Target, the ribosomal silencing factor RsfS from Chloroflexota: MDSNALARWIVDLVEEKQATDIVLLDIHDQTTIADYFVIATVDNERQAQAIESDLLEKLKVEQNIRPLGIEGSQERGSGWILLDYGDVIVHLFTEEARQYYKLEELWNKANVVVKVF

Starting design, a 66-residue minibinder: MSRAERRRLRRRRQRAKRIRLRIIKPTYELLQRELRANSSGSERRALRRHLAHLDAMIRRLEAELQ

The site on RsfS combined a hydrophobic surface (I33, F37, L68, W80, L82, I89), the acidic residues E71, E75 and D84, and a largely helical stretch bearing Y100, Y101, K102 and L106. In the starting design, helix 1 laid I19, I23 and I24 against the hydrophobic surface, while its R15, K17 and R20 paired with the acids. Helix 2 met the target tyrosines through H50, H53, L54 and M57. All structures and effects on binding were computed, not measured. Each variant was made from the best design so far and compared with it, and all mutations were in the binder.

The variant I19->T/L30->M/H50->Y lowered predicted affinity sharply. Binder I19 had rested against target I33, L82 and I89, L30 had only grazed the target, and H50 had hydrogen-bonded to the backbone of target Y100. The variant could not be placed reliably, so its contacts were unknown. A small, polar threonine may have suited the hydrophobic patch poorly, but its effect was not isolated.

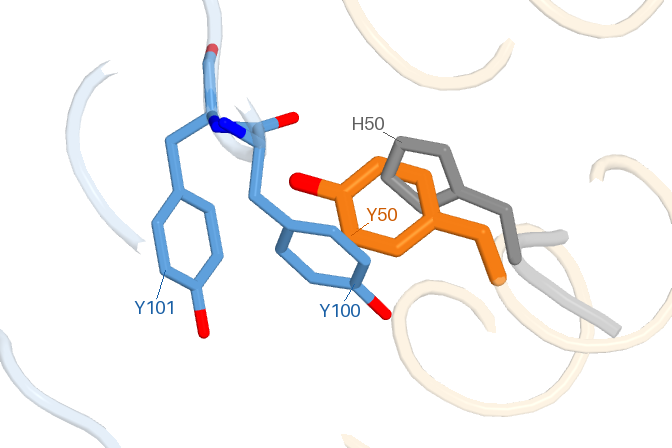
H50->Y near target Y100 and Y101, overlaid on the earlier pose, with the old side chain gray, the new one orange and target residues blue. Only one of the repeated predictions is pictured each time, with dashes for its possible hydrogen bonds; the text goes by what most predictions agree on, which may be fewer bonds.

With L30->M/E43->D/H53->F, predicted affinity rose greatly. In a shifted pose, binder M30 reached target Y101, K102 and L106, and D43 hydrogen-bonded to target Y100, whereas the glutamate had lacked a stable partner. Binder F53 exchanged the histidine's contact with Y100 for target G72, E75, S78, W80 and Y101. Broader packing by a flexible methionine and a nonpolar ring plausibly outweighed the lost salt bridge between binder R15 and target D84. All three mutations were carried forward.

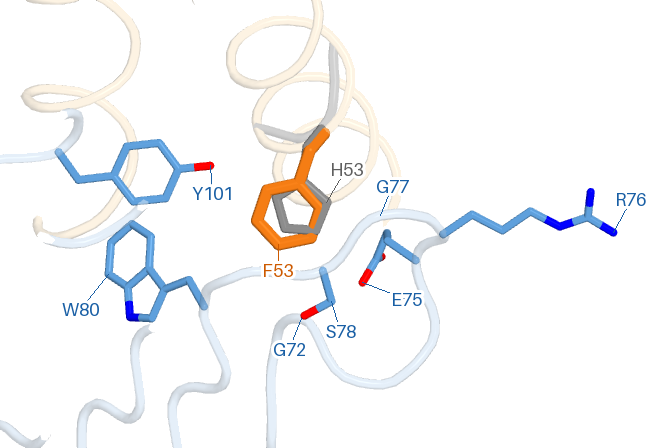
H53->F with target E75, S78, W80 and Y101, the old binder overlaid on the new pose.

N38->S/H50->L had a positive predicted effect. Binder position 38, in a loop, made no lasting contact in either form. H50 had by then been hydrogen-bonding to target E96 and Y101; leucine gave up those bonds and lay against target S78, Y100 and Y101. A good nonpolar fit beside the tyrosine rings was the likelier source of the gain, although the loop mutation may have contributed. This variant became the best design so far.

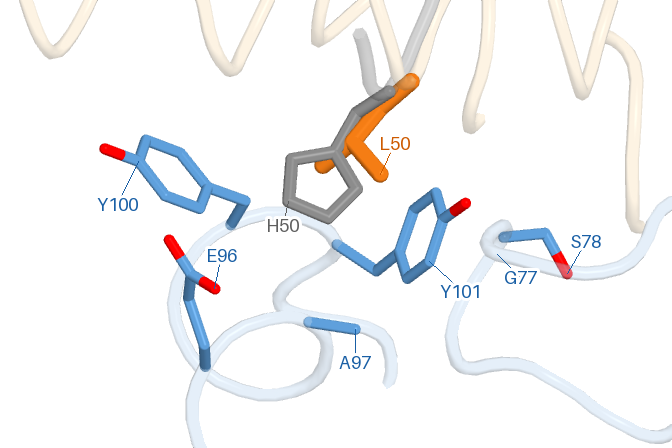
H50->L among target S78, E96, Y100 and Y101.

Predicted affinity fell steeply for R20->M/L50->F/L54->A, and no dependable pose emerged. Binder R20 had formed salt bridges with target E71 and D84 while lying across G69 and L82, a dual role that uncharged methionine could not fill. Alanine also removed most of the side chain that had covered target W80 and Y101, and phenylalanine added bulk beside the tyrosines. Any of these could have been responsible.

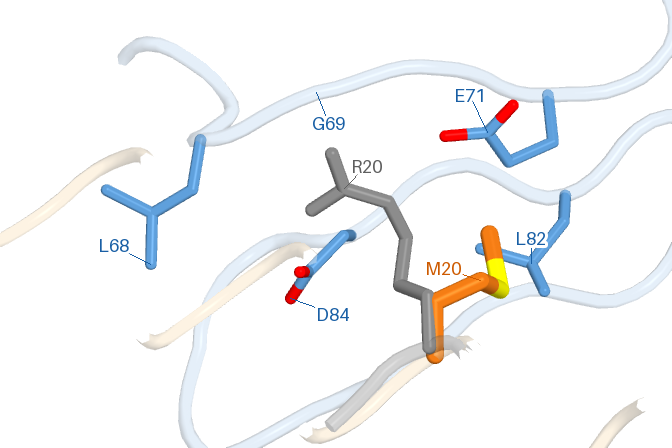
R20->M on the earlier pose, with target G69, E71, L82 and D84.

The predicted effect of R22->E/R60->K was strongly negative. Binder E22 still touched target I33 but lacked the arginine's hydrogen bond to T31, and K60 kept the salt bridge to target E75 but not to E71. The pose also moved. Reversing a positive charge at an acidic site may have added to the cost.

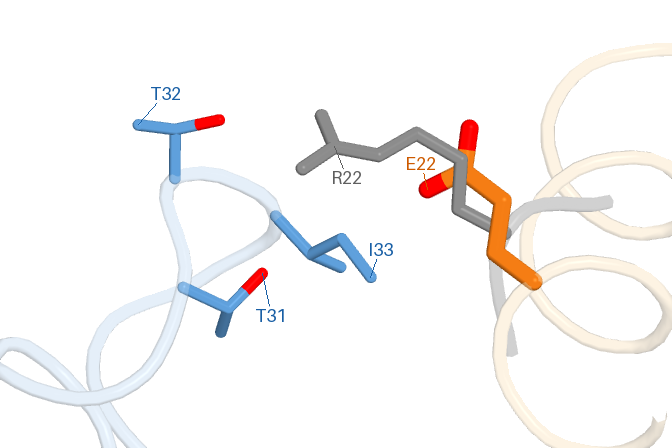
R22->E beside target T31, T32 and I33.

A16->M/I23->M/L54->V caused a large fall in predicted affinity. Binder A16 had sat against target L68, I23 among target I33, F37, W80 and I89, and L54 on target W80 and Y101. The variant had no trustworthy pose. Since every replacement was hydrophobic, the result suggested that size and shape mattered at one or more of these positions.

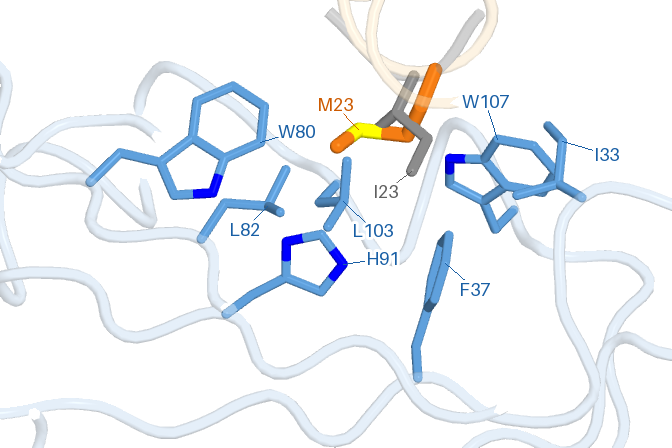
I23->M on the earlier pose, surrounded by target I33, F37, W80 and L82.

For T27->V/D43->E/L50->I, predicted affinity dropped markedly. Binder V27 kept target Y101 but traded W80 for L106, and E43 lost the aspartate's hydrogen bond to target Y100. Binder I50 retained target Y100 while leaving S78 and Y101, perhaps because isoleucine branches closer to the backbone than leucine and fills a different space.

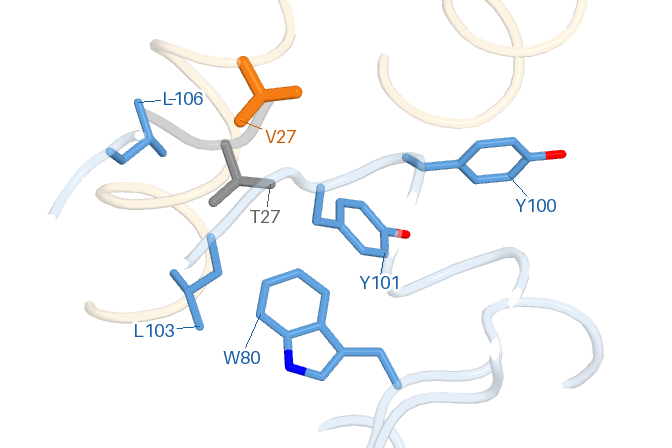
T27->V with target W80, Y101 and L106.

I19->T/R22->A/L50->R had a large negative predicted effect. In an altered pose, binder T19 left target I33 to touch L82 and hydrogen-bond to D84, and A22 lost the bond to target T31. Binder R50 left target S78 and Y101 and formed a salt bridge with E105, but also approached the like-charged target K102. The new polar contacts apparently did not repay the lost ones.

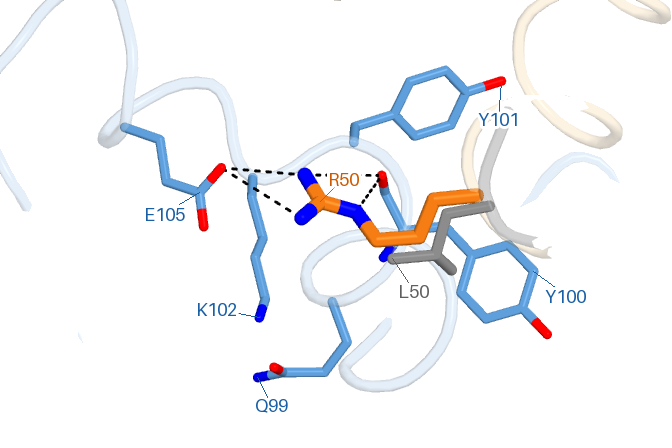
L50->R with target Y100, K102 and E105, the old binder overlaid on the new pose.

Predicted affinity was far lower with R13->L/L50->W/F53->S. Binder position 13 only brushed target L68, before and after. As the pose shifted, W50 spread over target E96, A97, Y100 and Y101 and hydrogen-bonded to E96, but S53 lost the phenylalanine's hold on the target loop from E75 to S78. Uncovering that loop or accommodating the bulky indole could each have been costly.

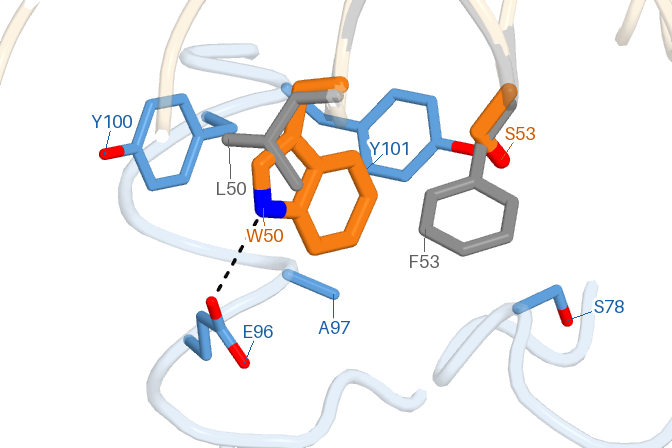
L50->W/F53->S with target S78, E96, Y100 and Y101, the old binder overlaid on the new pose.

The combination R12->K/P26->V/L54->Y greatly reduced predicted affinity. Binder K12 kept target L68 and added a hydrogen bond to the P67 backbone, and V26 reached target W107. Binder Y54 bonded to the backbone of target Y101 but no longer covered W80. The binder moved and its I19 parted from target I33, possibly because the larger ring did not fit the leucine's space.

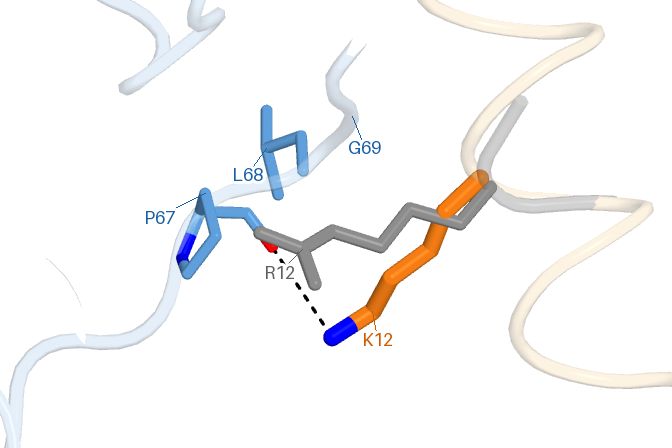
R12->K with target P67, L68 and G69, the old binder overlaid on the new pose.

E34->Y/L50->M was strongly negative in its predicted effect, and the variant's placement was uncertain. Tyrosine removed the charge that had paired binder E34 with target K102, while methionine put a more flexible chain where leucine had fitted target S78, Y100 and Y101. The two effects could not be separated.

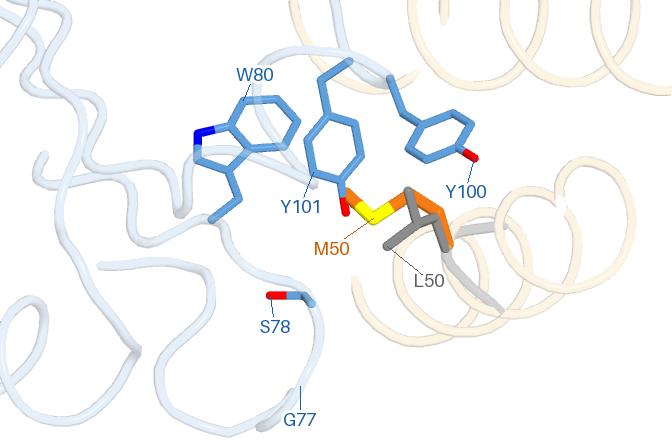
L50->M on the earlier pose, near target S78, Y100 and Y101.

A steep fall in predicted affinity followed R12->K/I23->Y/L47->I. Binder R12 had leaned on target L68, and L47 on target Y100. No reliable pose was available to explain the loss, though a large, hydroxyl-bearing ring at position 23 may have crowded the hydrophobic pocket formed by target I33, F37, W80 and I89.

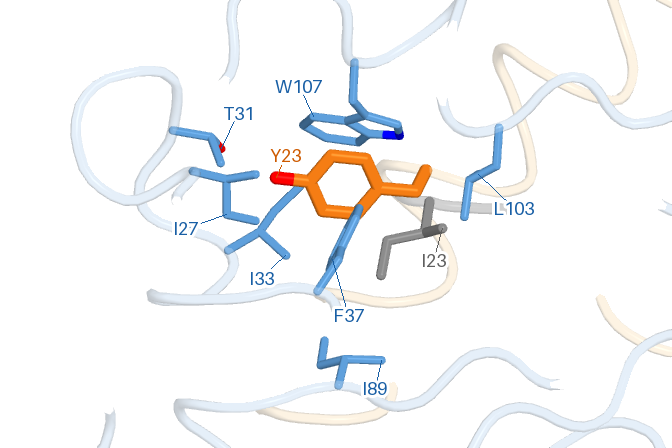
I23->Y on the earlier pose, among target I33, F37, I89 and W107.

With R12->M/L50->I, predicted affinity fell substantially. The pose changed, binder M12 scarcely reached target L68, and I50 touched only target Y100. Both variants containing I50 thus lost its contacts with target S78 and Y101 and fared poorly, which pointed to a preference for leucine's shape, although neither tested that mutation alone.

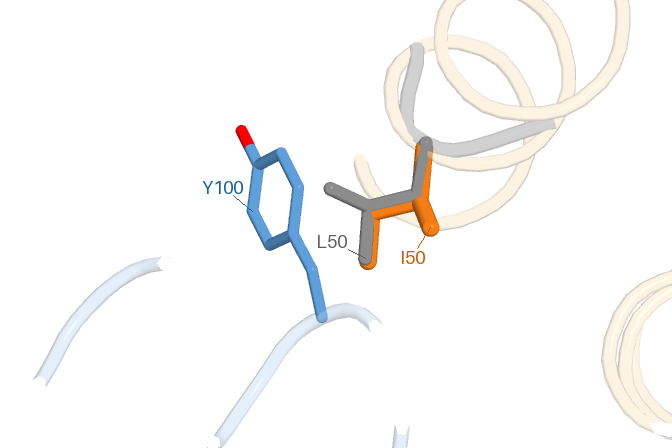
L50->I beside target Y100, the old binder overlaid on the new pose.

I19->T/R60->E brought predicted affinity down sharply and left the binder without a well-defined pose. Binder R60 had bridged target E71 and E75, so a glutamate there would be expected to repel both. Threonine also reduced the nonpolar surface available to target I33, and it had appeared in earlier unfavorable variants.

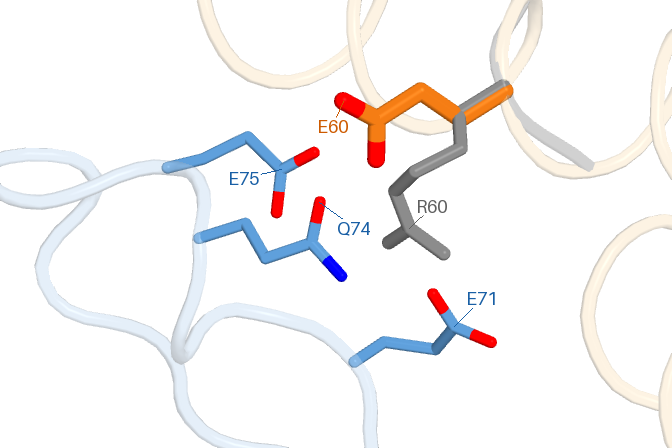
R60->E on the earlier pose, near target E71, Q74 and E75.

The predicted effect of I23->V/P26->F/L47->I was large and negative. In a displaced pose, the shorter binder V23 kept target F37 and W80 and met L103, but lost I33 and I89. Binder I47 came away from target Y100. F26 gained target W107, which seemingly could not offset the thinner packing elsewhere.

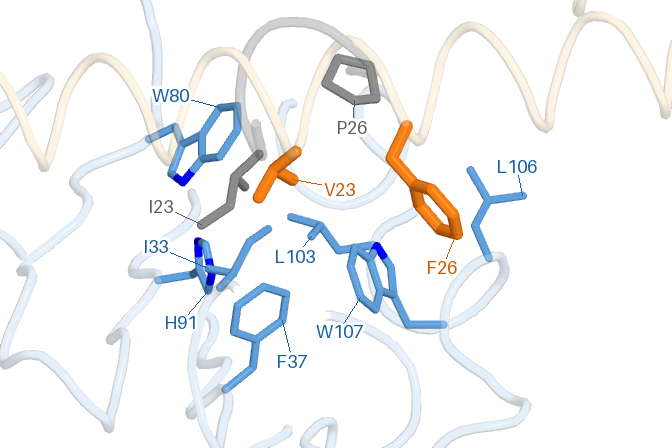
I23->V/P26->F with target I33, F37, W80, L103 and W107.

T27->V/R60->K left predicted affinity essentially unchanged. Valine, close to threonine in shape, kept target W80 and Y101 and added L106, while binder K60 paired with target E71 but not E75. This tolerance suggested that the earlier losses involving these mutations owed more to the changes accompanying them, such as R22->E. The variant was not carried forward.

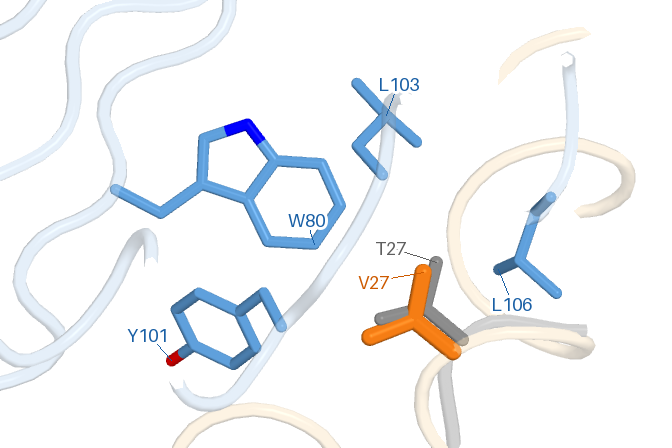
T27->V among target W80, Y101, L103 and L106.

For D43->E/A46->K, the predicted effect was about neutral. Binder E43 this time preserved the hydrogen bond to target Y100 and also lay against that residue. K46 kept the alanine's contact with Y100 and added a salt bridge to target E96. Such pairs often yield little when water competes for the charges, which may have applied here. The best design so far was retained.

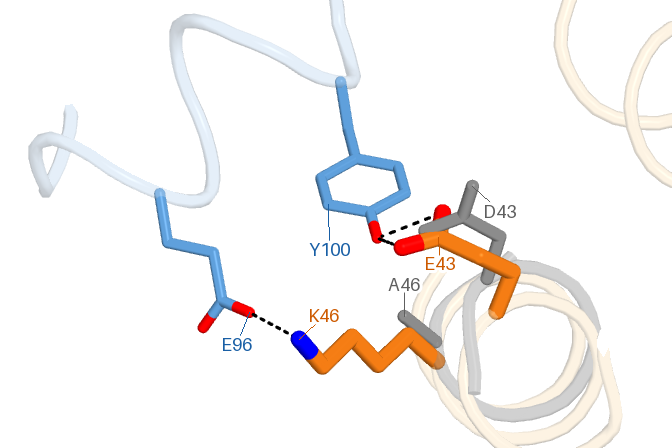
D43->E/A46->K with target E96 and Y100.

Predicted affinity declined heavily with P26->L/L54->I. Binder L26 engaged target L106 and W107, where proline had only skimmed L106, but I54 lost target W80 and Y101 as the pose shifted. Every replacement of P26 had reached W107 yet come with a moved binder and a large loss. Proline may have helped shape helix 1 to the site, though the lost packing at position 54 was an equally plausible cause here.

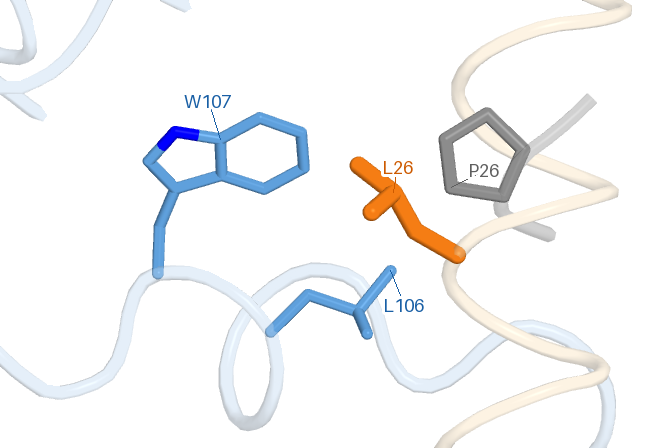
P26->L beside target L106 and W107.

R20->N/A46->Y/F53->K had a strongly negative predicted effect. Binder N20 lacked the arginine's salt bridges to target E71 and D84 and lay instead at W80 and Y101. Position 46 moved from target Y100 to Q30 and K109, and position 53 from the target loop at E75 to S78 over to L106. Such different partners implied a broad repositioning, perhaps because a charged anchor and an aromatic one were removed together.

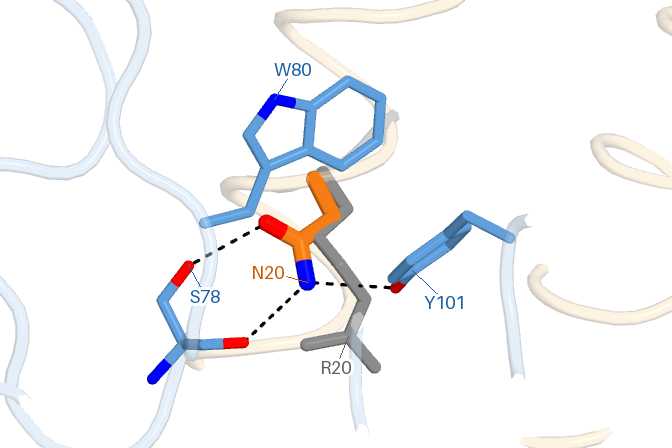
R20->N with target S78, W80 and Y101, the old binder overlaid on the new pose.

The best design overall carried L30->M/N38->S/E43->D/H50->L/H53->F. Its interface was confidently modelled, and its predicted affinity was far above that of the starting design.

Its sequence was: MSRAERRRLRRRRQRAKRIRLRIIKPTYEMLQRELRASSSGSDRRALRRLLAFLDAMIRRLEAELQ

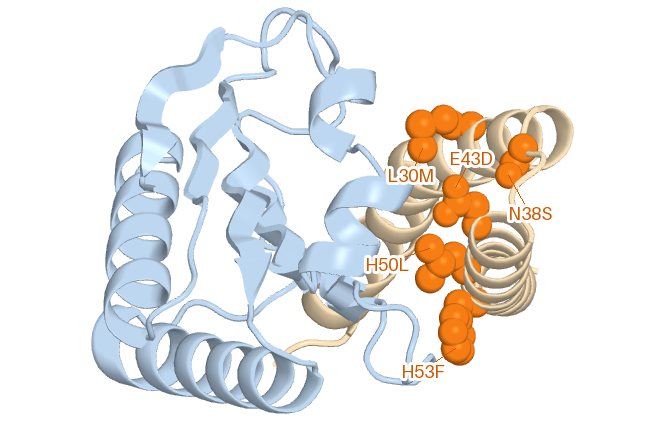
The final complex, with RsfS pale blue, the binder pale orange and the side chains that differ from the start as orange spheres.

The predictions favored a binder with closely fitted nonpolar side chains, flanked by positive charges facing the target's acids. On helix 1, this meant a small A16 against target L68, I19 against target I33, and I23 in the pocket of target I33, F37, W80 and I89, with M30 reaching target Y101, K102 and L106. On helix 2, it meant leucines at 47, 50 and 54 across target Y100, Y101 and W80, and an aromatic F53 on the target loop from E75 to S78. Among the polar residues, binder R20 paired with target E71 and D84, R60 with target E71 and E75, R22 with target T31, and E34 with target K102, while an acid at binder position 43 hydrogen-bonded to target Y100.

The pairs T27->V/R60->K and D43->E/A46->K were tolerated without predicted gain. The predictions disfavored variants that removed or reversed the charge of binder R20, R22 or R60, made I19 or F53 polar, replaced P26, or reshaped I23, L50 or L54, even with another hydrophobic residue. Because the mutations were always made in combination, these preferences for individual positions remained inferences.